The target was a DUF3081 domain-containing protein from Neptuniibacter.

Target sequence: MYSEKELKVDLVKTLSVFNTVLDHGEKLSDGHYLYSGIQAKHDQDGYTLTLLDSQVTLNLFFHNKYQAQFERRSHFDEFLHKIERIYHKHH

Starting nanobody, numbered sequentially along the chain: EVQLVESGGGLVQAGGSLRLSCAASGSISNVLNIGWYRQAPGKQRVVVASIYFGGLIIYSNSVKGRFTISRDNAKNTVYLQMNSLKPEDTAVYYCWLGDVNRNDYWGQGTQVTVSS

The two are predicted to dock like this:
């Protein structure tokens, strides 16, 4: 599990993409939203917003802290690239 | 530095309503999130309601349907309308703001006491 000390995440862009996935995405049976290869969810109390794909989980905590879980840095870089594509498609 | 001042707390009977206000010393239109926490005696501070960048609003399940968060960017103020209050809503309520540079700002808190 990696934290903000080790990762550089653009939170404004990432939150914008979270909103895009909820707005344009398909709601799955587990309550997740799916858009352009990125899933989004939040916990019942809003402490944690989650963006994920098959290889990466990015948790955004209340107080603007974040952690990511992935096996390889290249998976995380690909994940961020998906975030970037969604952001630019809608901006 | 942003300063946050809560108001509107008090003593109310169960089933009643209160409206909390949080006045900010600076603009709240470009924050990462802003909202309300509460801390009951002997418990950890927990989120009640928040407005995230881009307008997403999330409520804790314990207040969903009873509380409404809103903001007035021209007045740099965020509100919490609390209806159908229950004794378990008794807590100190804190306004909280996270700015785009990830600085955290807290108000001093306002006491809400709900009697049965």
């Amino acid at each position: 599990m990696y934290s903000e000390k080790e990762l550089k995440v653009d939170l404004v862009k990432t939150l914008s993409v979270f909103n895009t996935v909820l707005d344009h995405g398909e709601k799955l049976s587990d309550g997740h939203y799916l858009y352009s290869g990125i899933q989004a969810k939040h916990d019942q109390d809003g402490y944690t917003l989650t963006l994920l794909d098959s290889q990466v989980t990015l948790n955004l905590f209340f107080h603007n802290k974040y952690q990511a879980q992935f096996e390889r840095r290249s998976h995380f870089d690909e994940f961020l690239h998906k975030i970037e594509r969604i952001y630019h498609k809608h901006h | 530095e942003v300063q946050l001042v809560e108001s509107g707390g008090g003593l109310v009977q169960a089933g009643g309503s209160l409206r909390l206000s949080c006045a900010a010393s600076g603009s709240i239109s470009n924050v990462l999130n802003i909202g309300w926490y509460r801390q009951a005696p002997g418990k950890q501070r927990v989120v009640v309601a928040s407005i995230y960048f881009g307008g997403l609003i999330i409520y804790s399940n314990s207040v969903k349907g009873r509380f409404t968060i809103s903001r007035d960017n021209a007045k740099n103020t965020v509100y919490l309308q609390m209806n159908s209050l229950k004794p378990e809503d008794t807590a100190v309520y804190y306004c909280w703001l996270g700015d785009v540079n990830r600085n955290d700002y807290w108000g001093q808190g306002t006491q809400v006491t709900v009697s049965s």

All structures were predicted, and each reported effect reflects a computed assessment of the interface rather than a measurement.

## Mutant 1: positions 33 and 99

Changing N to E at position 33 in CDR1, together with D to L at position 99 in CDR3, was predicted to be harmful. N33 had rested against target F62, while D99 had only grazed target N64. The mutant could not be placed reliably on the target, and this comparison could not separate the two mutations.

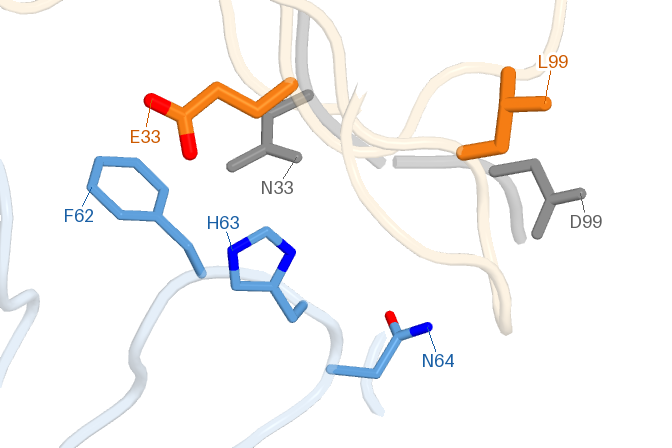
N to E at position 33 and D to L at position 99 near target F62, H63 and N64, with old side chains gray, new ones orange and target residues blue. Dashes in these pictures mark polar contacts in a single prediction; only those that persist from model to model count as bonds in the text.

## Mutant 2: position 58

The mutation I to Y at position 58 in CDR2 ranked worse than the parent sequence, still the starting design. I58 had lain against target H42 and G46, and tyrosine left the binding mode uncertain. Packing against glycine brings a side chain close to the backbone, so there may have been little room for a ring.

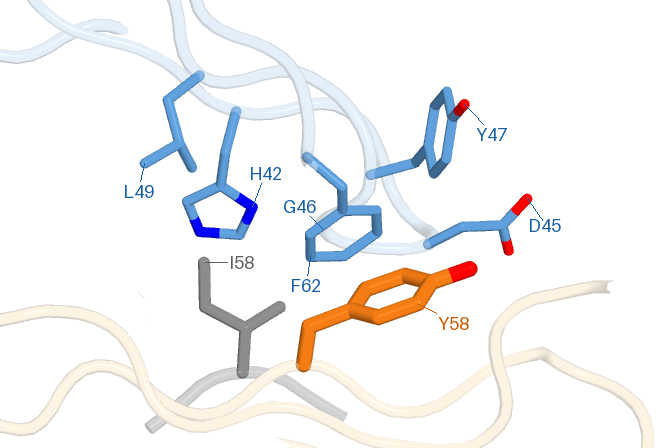
I to Y at position 58, with target H42, G46 and Y47.

## Mutant 3: position 33

On its own, N to E at position 33 underperformed in silico. Again no dependable complex emerged, so this mutation sufficed to hurt without the change at position 99. Glutamate probably placed a charge too near the nonpolar ring of target F62.

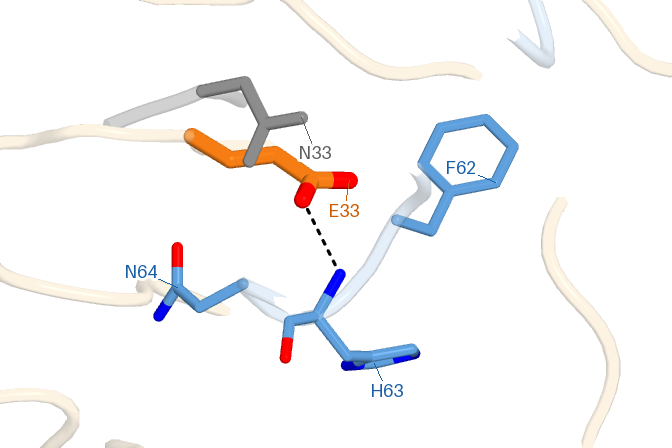
N to E at position 33, beside target F62, H63 and N64.

## Mutant 4: position 56

With L to Y at position 56 in CDR2, the nanobody was less likely to bind, by the model. L56 had met F18 and L22 on a target helix, whereas the mutant had no clear placement. That hydrophobic patch may have fitted leucine better than a longer, rigid ring tipped with a hydroxyl.

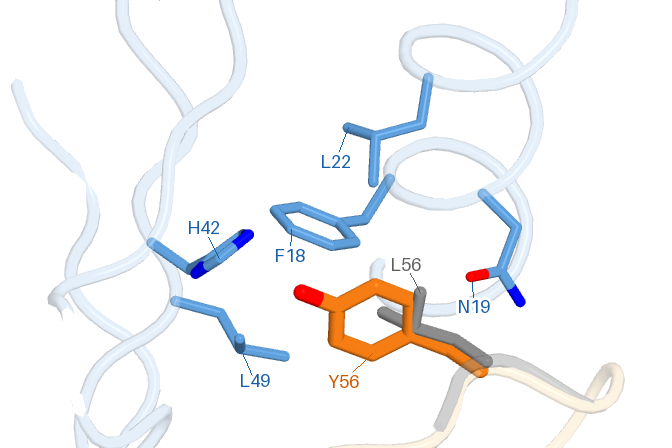
L to Y at position 56, with target F18, N19 and L22.

## Mutant 5: position 50

Replacing S with E at position 50 in CDR2 was expected to hurt. The small serine had sat against target F62, and with glutamate the predicted arrangement became unreliable. Added bulk, a buried charge or both could have been responsible.

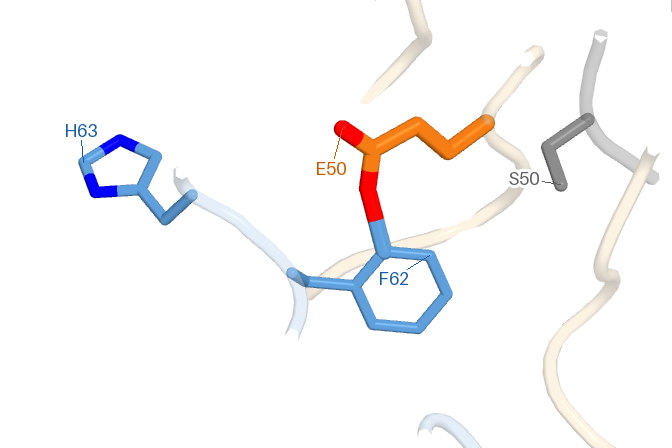
S to E at position 50, beside target F62 and H63.

## Mutant 6: positions 33 and 53

The pairing of N to T at position 33 with F to A at position 53 in CDR2 ranked far better and became the parent sequence. T33 kept the contact with target F62. F53 had touched target V12 and made a backbone hydrogen bond to target N19; A53 lay against target L15 instead.

Binder G54 took over the bond to N19, and binder L56 gained contact with N19 while losing target L22. Hydrogen bonds from binder Y37 to target H63 and from binder N61 to target Q44 also disappeared. Removing the ring may have let CDR2 settle differently against the helix, but neither mutation could be credited alone.

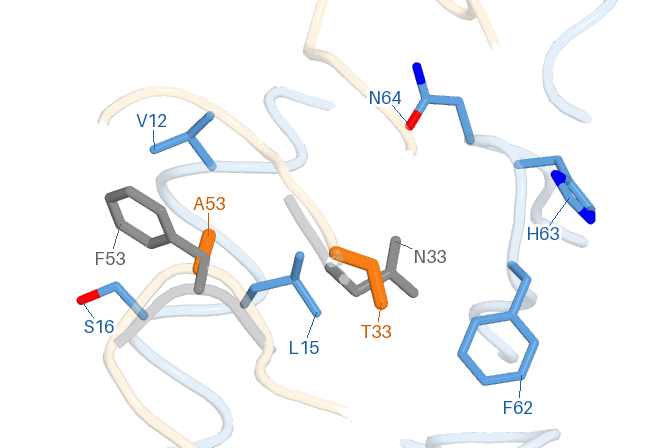
F to A at position 53 and N to T at position 33, with target V12, L15 and F62.

## Mutant 7: position 33

Trimming T to A at position 33 was predicted to be harmful relative to the new parent sequence. Alanine made no consistent contact with the target, whereas threonine had reached F62. The site appeared to favor an uncharged side chain large enough to meet that ring.

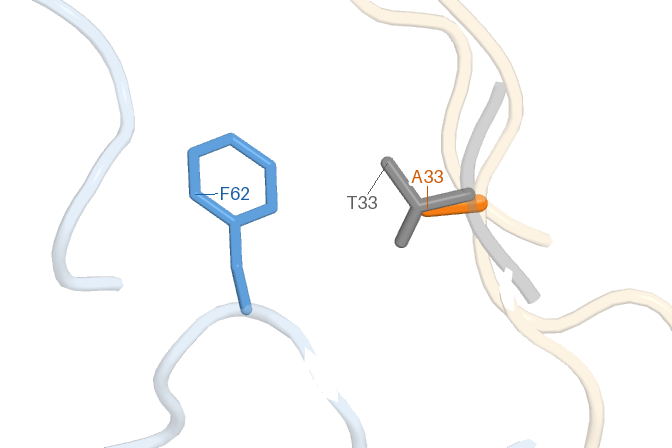
T to A at position 33, next to target F62.

## Mutant 8: position 56

A mutant carrying L to N at position 56 ranked far worse. Leucine had contacted target F18 and N19, and asparagine gave no trustworthy complex. Since the two are similar in size, the likely cause was a polar amide replacing a hydrophobic surface.

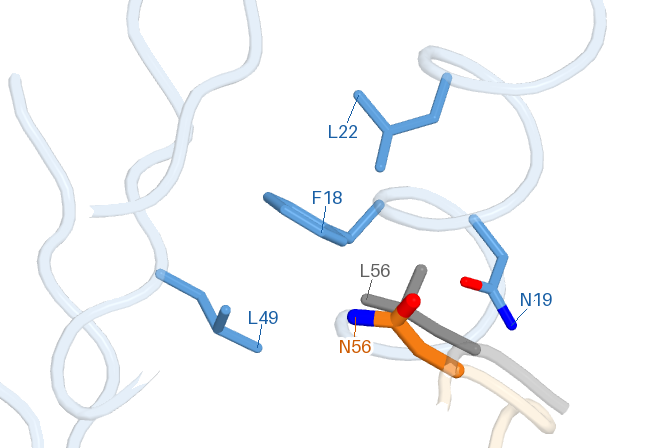
L to N at position 56, with target F18, N19 and L22.

## Mutant 9: position 99

By itself, D to L at position 99 outperformed the parent sequence by a wide margin in silico and was carried forward. Both residues made a backbone hydrogen bond to target N64. Elsewhere, binder L56 regained target L22 and binder R102 stopped packing against N64.

These contacts did not readily explain the gain, which may have involved loop shape or removal of a charge. The same mutation had been part of mutant 1, where E33 could have masked any benefit.

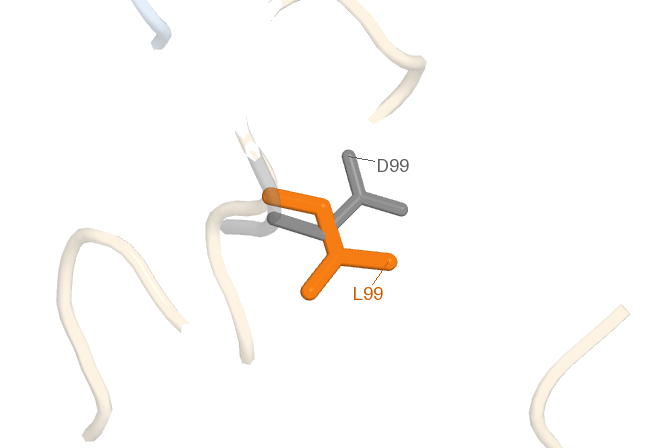
D to L at position 99, with no target residue near enough to be drawn.

## Mutant 10: positions 96 and 99

Two CDR3 mutations, W to Y at position 96 and L to S at position 99, were together expected to hurt. W96 had spanned target F62 and H63; Y96 touched and hydrogen-bonded to H63 but lost F62. S99 kept the backbone bond to target N64, which binder R102 again packed against. Either the smaller ring or the loss of leucine could have accounted for the decline.

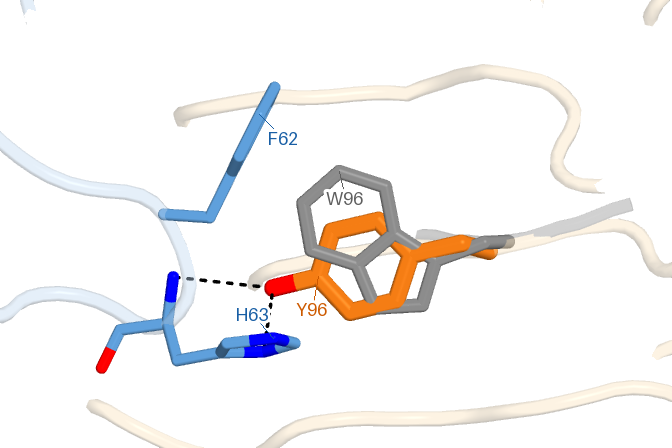
W to Y at position 96, with target F62 and H63.

## Mutant 11: positions 53 and 100

Combining A to Y at position 53 with V to Q at position 100 in CDR3 ranked worse. Y53 touched target V12 and L15, as A53 did in the parent sequence. V100 had merely brushed target V12 and N64, while Q100 lay against target L11 and hydrogen-bonded to the backbone of L11 and V12.

Binder Y37 and N61 recovered their earlier hydrogen bonds, and binder Y52 reached target L15. However, binder L32 lost target N64 and binder L56 lost target N19. Additional hydrogen bonds thus did not guarantee a better prediction.

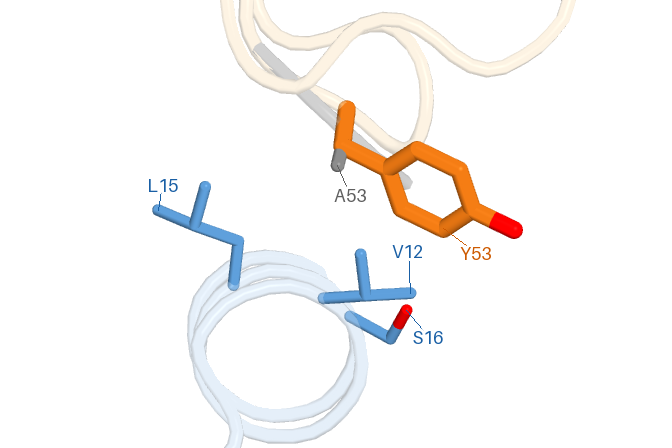
A to Y at position 53, with target V12, L15 and S16.

## Mutant 12: position 100

Alone, V to Q at position 100 was predicted to be helpful, and this mutant became the parent sequence. Where valine had hardly reached the target, glutamine packed against D10, L11 and V12 and hydrogen-bonded to D10 and the backbone of L11 and V12. Its amide probably satisfied backbone groups left exposed at the start of the helix. The result also implicated Y53 in the decline of mutant 11, consistent with a preference for a small residue there.

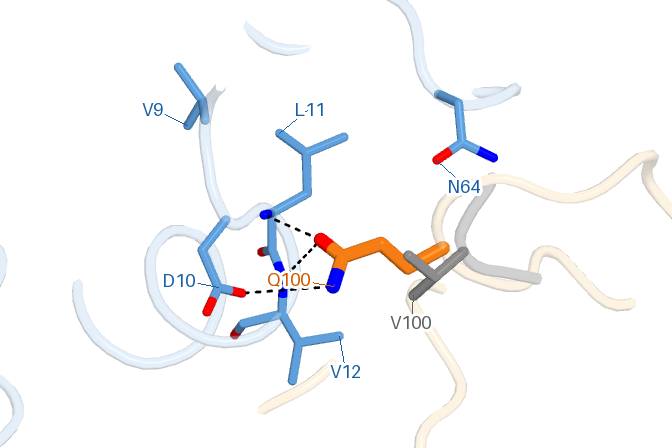
V to Q at position 100, with target D10, L11 and V12.

## Mutant 13: position 100

Exchanging Q for I at position 100 made the nanobody much less likely to bind, by the model. Isoleucine touched only target V12 and lost all of glutamine's hydrogen bonds, although binder Y52 gained contact with target L15. Like valine, it lacked a polar tip, which suggested that hydrogen bonding mattered more here than hydrophobic bulk.

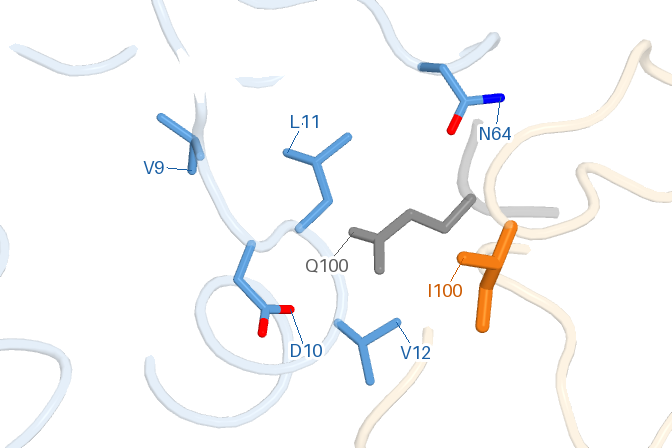
Q to I at position 100, with target D10, L11 and V12.

## Mutant 14: positions 56 and 96

Introducing L to N at position 56 alongside W to L at position 96 ranked far worse. L56 had covered target F18, N19 and L22, and W96 had covered target F62 and H63. Without them, the model found no convincing arrangement. N56 had already been strongly unfavorable alone, so the effect of L96 remained unknown.

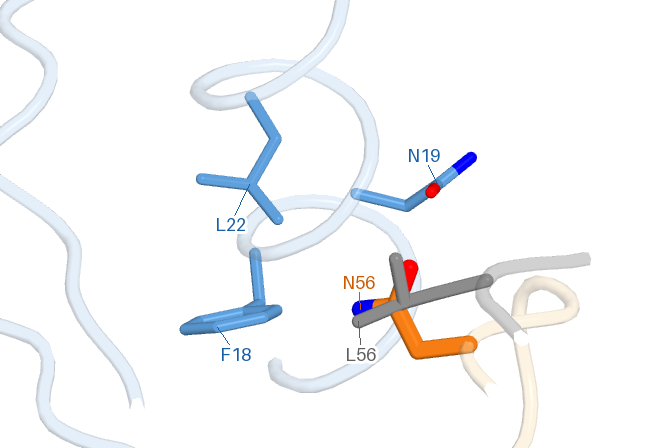
L to N at position 56, beside target F18, N19 and L22.

## Mutant 15: position 50

The mutation S to L at position 50 was expected to hurt severely. Serine had fitted against target F62, but with leucine the complex could not be modelled with confidence. Because both a charged and a hydrophobic replacement had fared poorly, limited space was the simplest explanation.

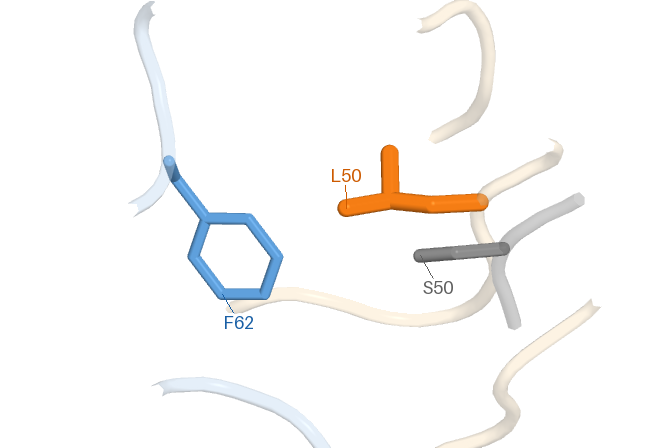
S to L at position 50, next to target F62.

## Mutant 16: position 52

With Y to L at position 52 in CDR2, the design underperformed badly in silico. Y52 had packed against target L49 and F62 while hydrogen-bonding to the backbone of target G46. The mutant's placement was doubtful, plausibly because leucine supplied neither the aromatic face nor the hydroxyl.

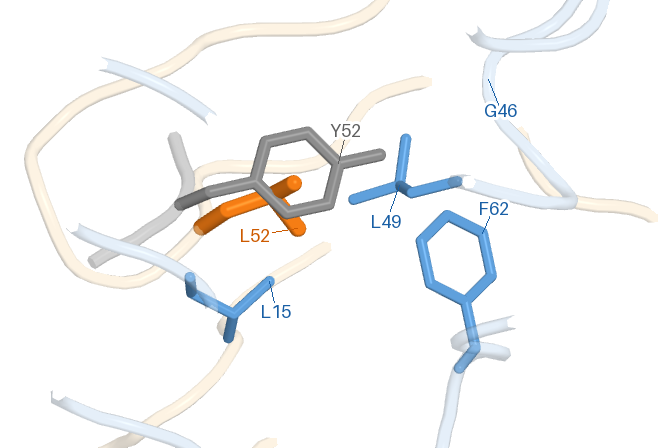
Y to L at position 52, with target G46, L49 and F62.

## Mutant 17: position 104

Substituting D with W at position 104 in CDR3 was predicted to be very harmful. Aspartate had both touched and hydrogen-bonded to target H63; tryptophan kept only the packing. Binder N61 regained its bond to target Q44, but binder Q100 lost its packing on target L11 and binder N101 lost a backbone bond to target N64. The large ring may therefore have disturbed the loop as well as removing a polar partner for the histidine.

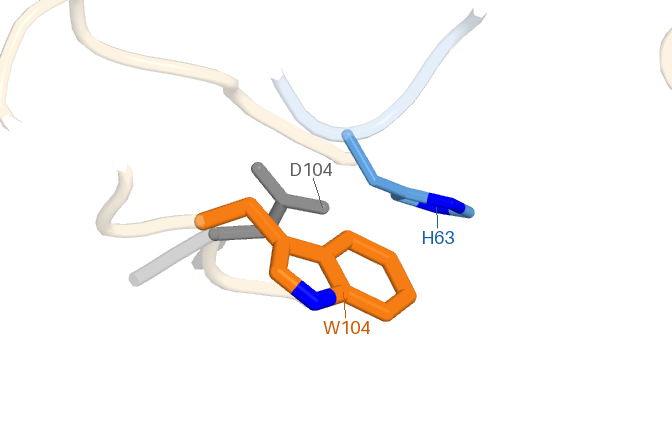
D to W at position 104, beside target H63.

## What the predictions favored

The best design was mutant 12, which ranked far better than the start and had a confidently predicted interface. It carried N to T at position 33, F to A at position 53, D to L at position 99 and V to Q at position 100.

Final sequence: EVQLVESGGGLVQAGGSLRLSCAASGSISNVLTIGWYRQAPGKQRVVVASIYAGGLIIYSNSVKGRFTISRDNAKNTVYLQMNSLKPEDTAVYYCWLGLQNRNDYWGQGTQVTVSS

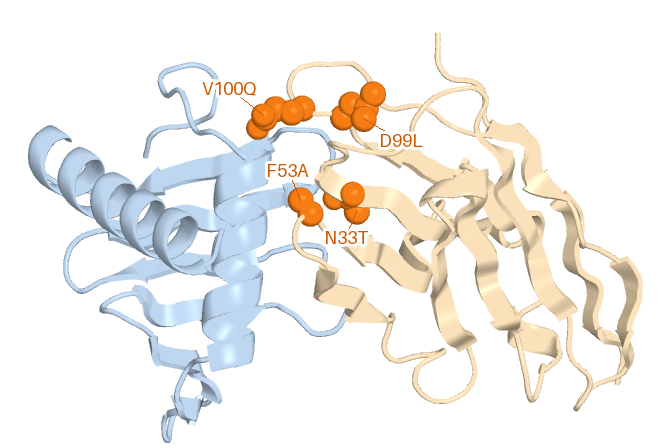
The final complex, with the target pale blue, the binder pale orange and side chains differing from the start as orange spheres.

Around target F62, the predictions favored a close-fitting cluster on the binder: uncharged threonine at position 33, small serine at 50, tyrosine with its hydroxyl at 52 and probably tryptophan at 96. Along the target helix, they favored a small residue at binder position 53 and hydrophobic leucine at 56, with compact I58 nearby against target H42 and G46. Binder L32, V47, S60 and N61 also contacted the target but were never varied.

In CDR3, the predictions favored a glutamine amide at position 100 for the start of the target helix, aspartate at 104 for target H63 and, for less clear reasons, leucine at 99. They disfavored glutamate beside target F62, alanine at binder position 33, added bulk at 50, tyrosine at 53, 56 or 58, a polar amide at 56, and hydrophobic replacements that removed the hydrogen bonds at 52, 100 or 104.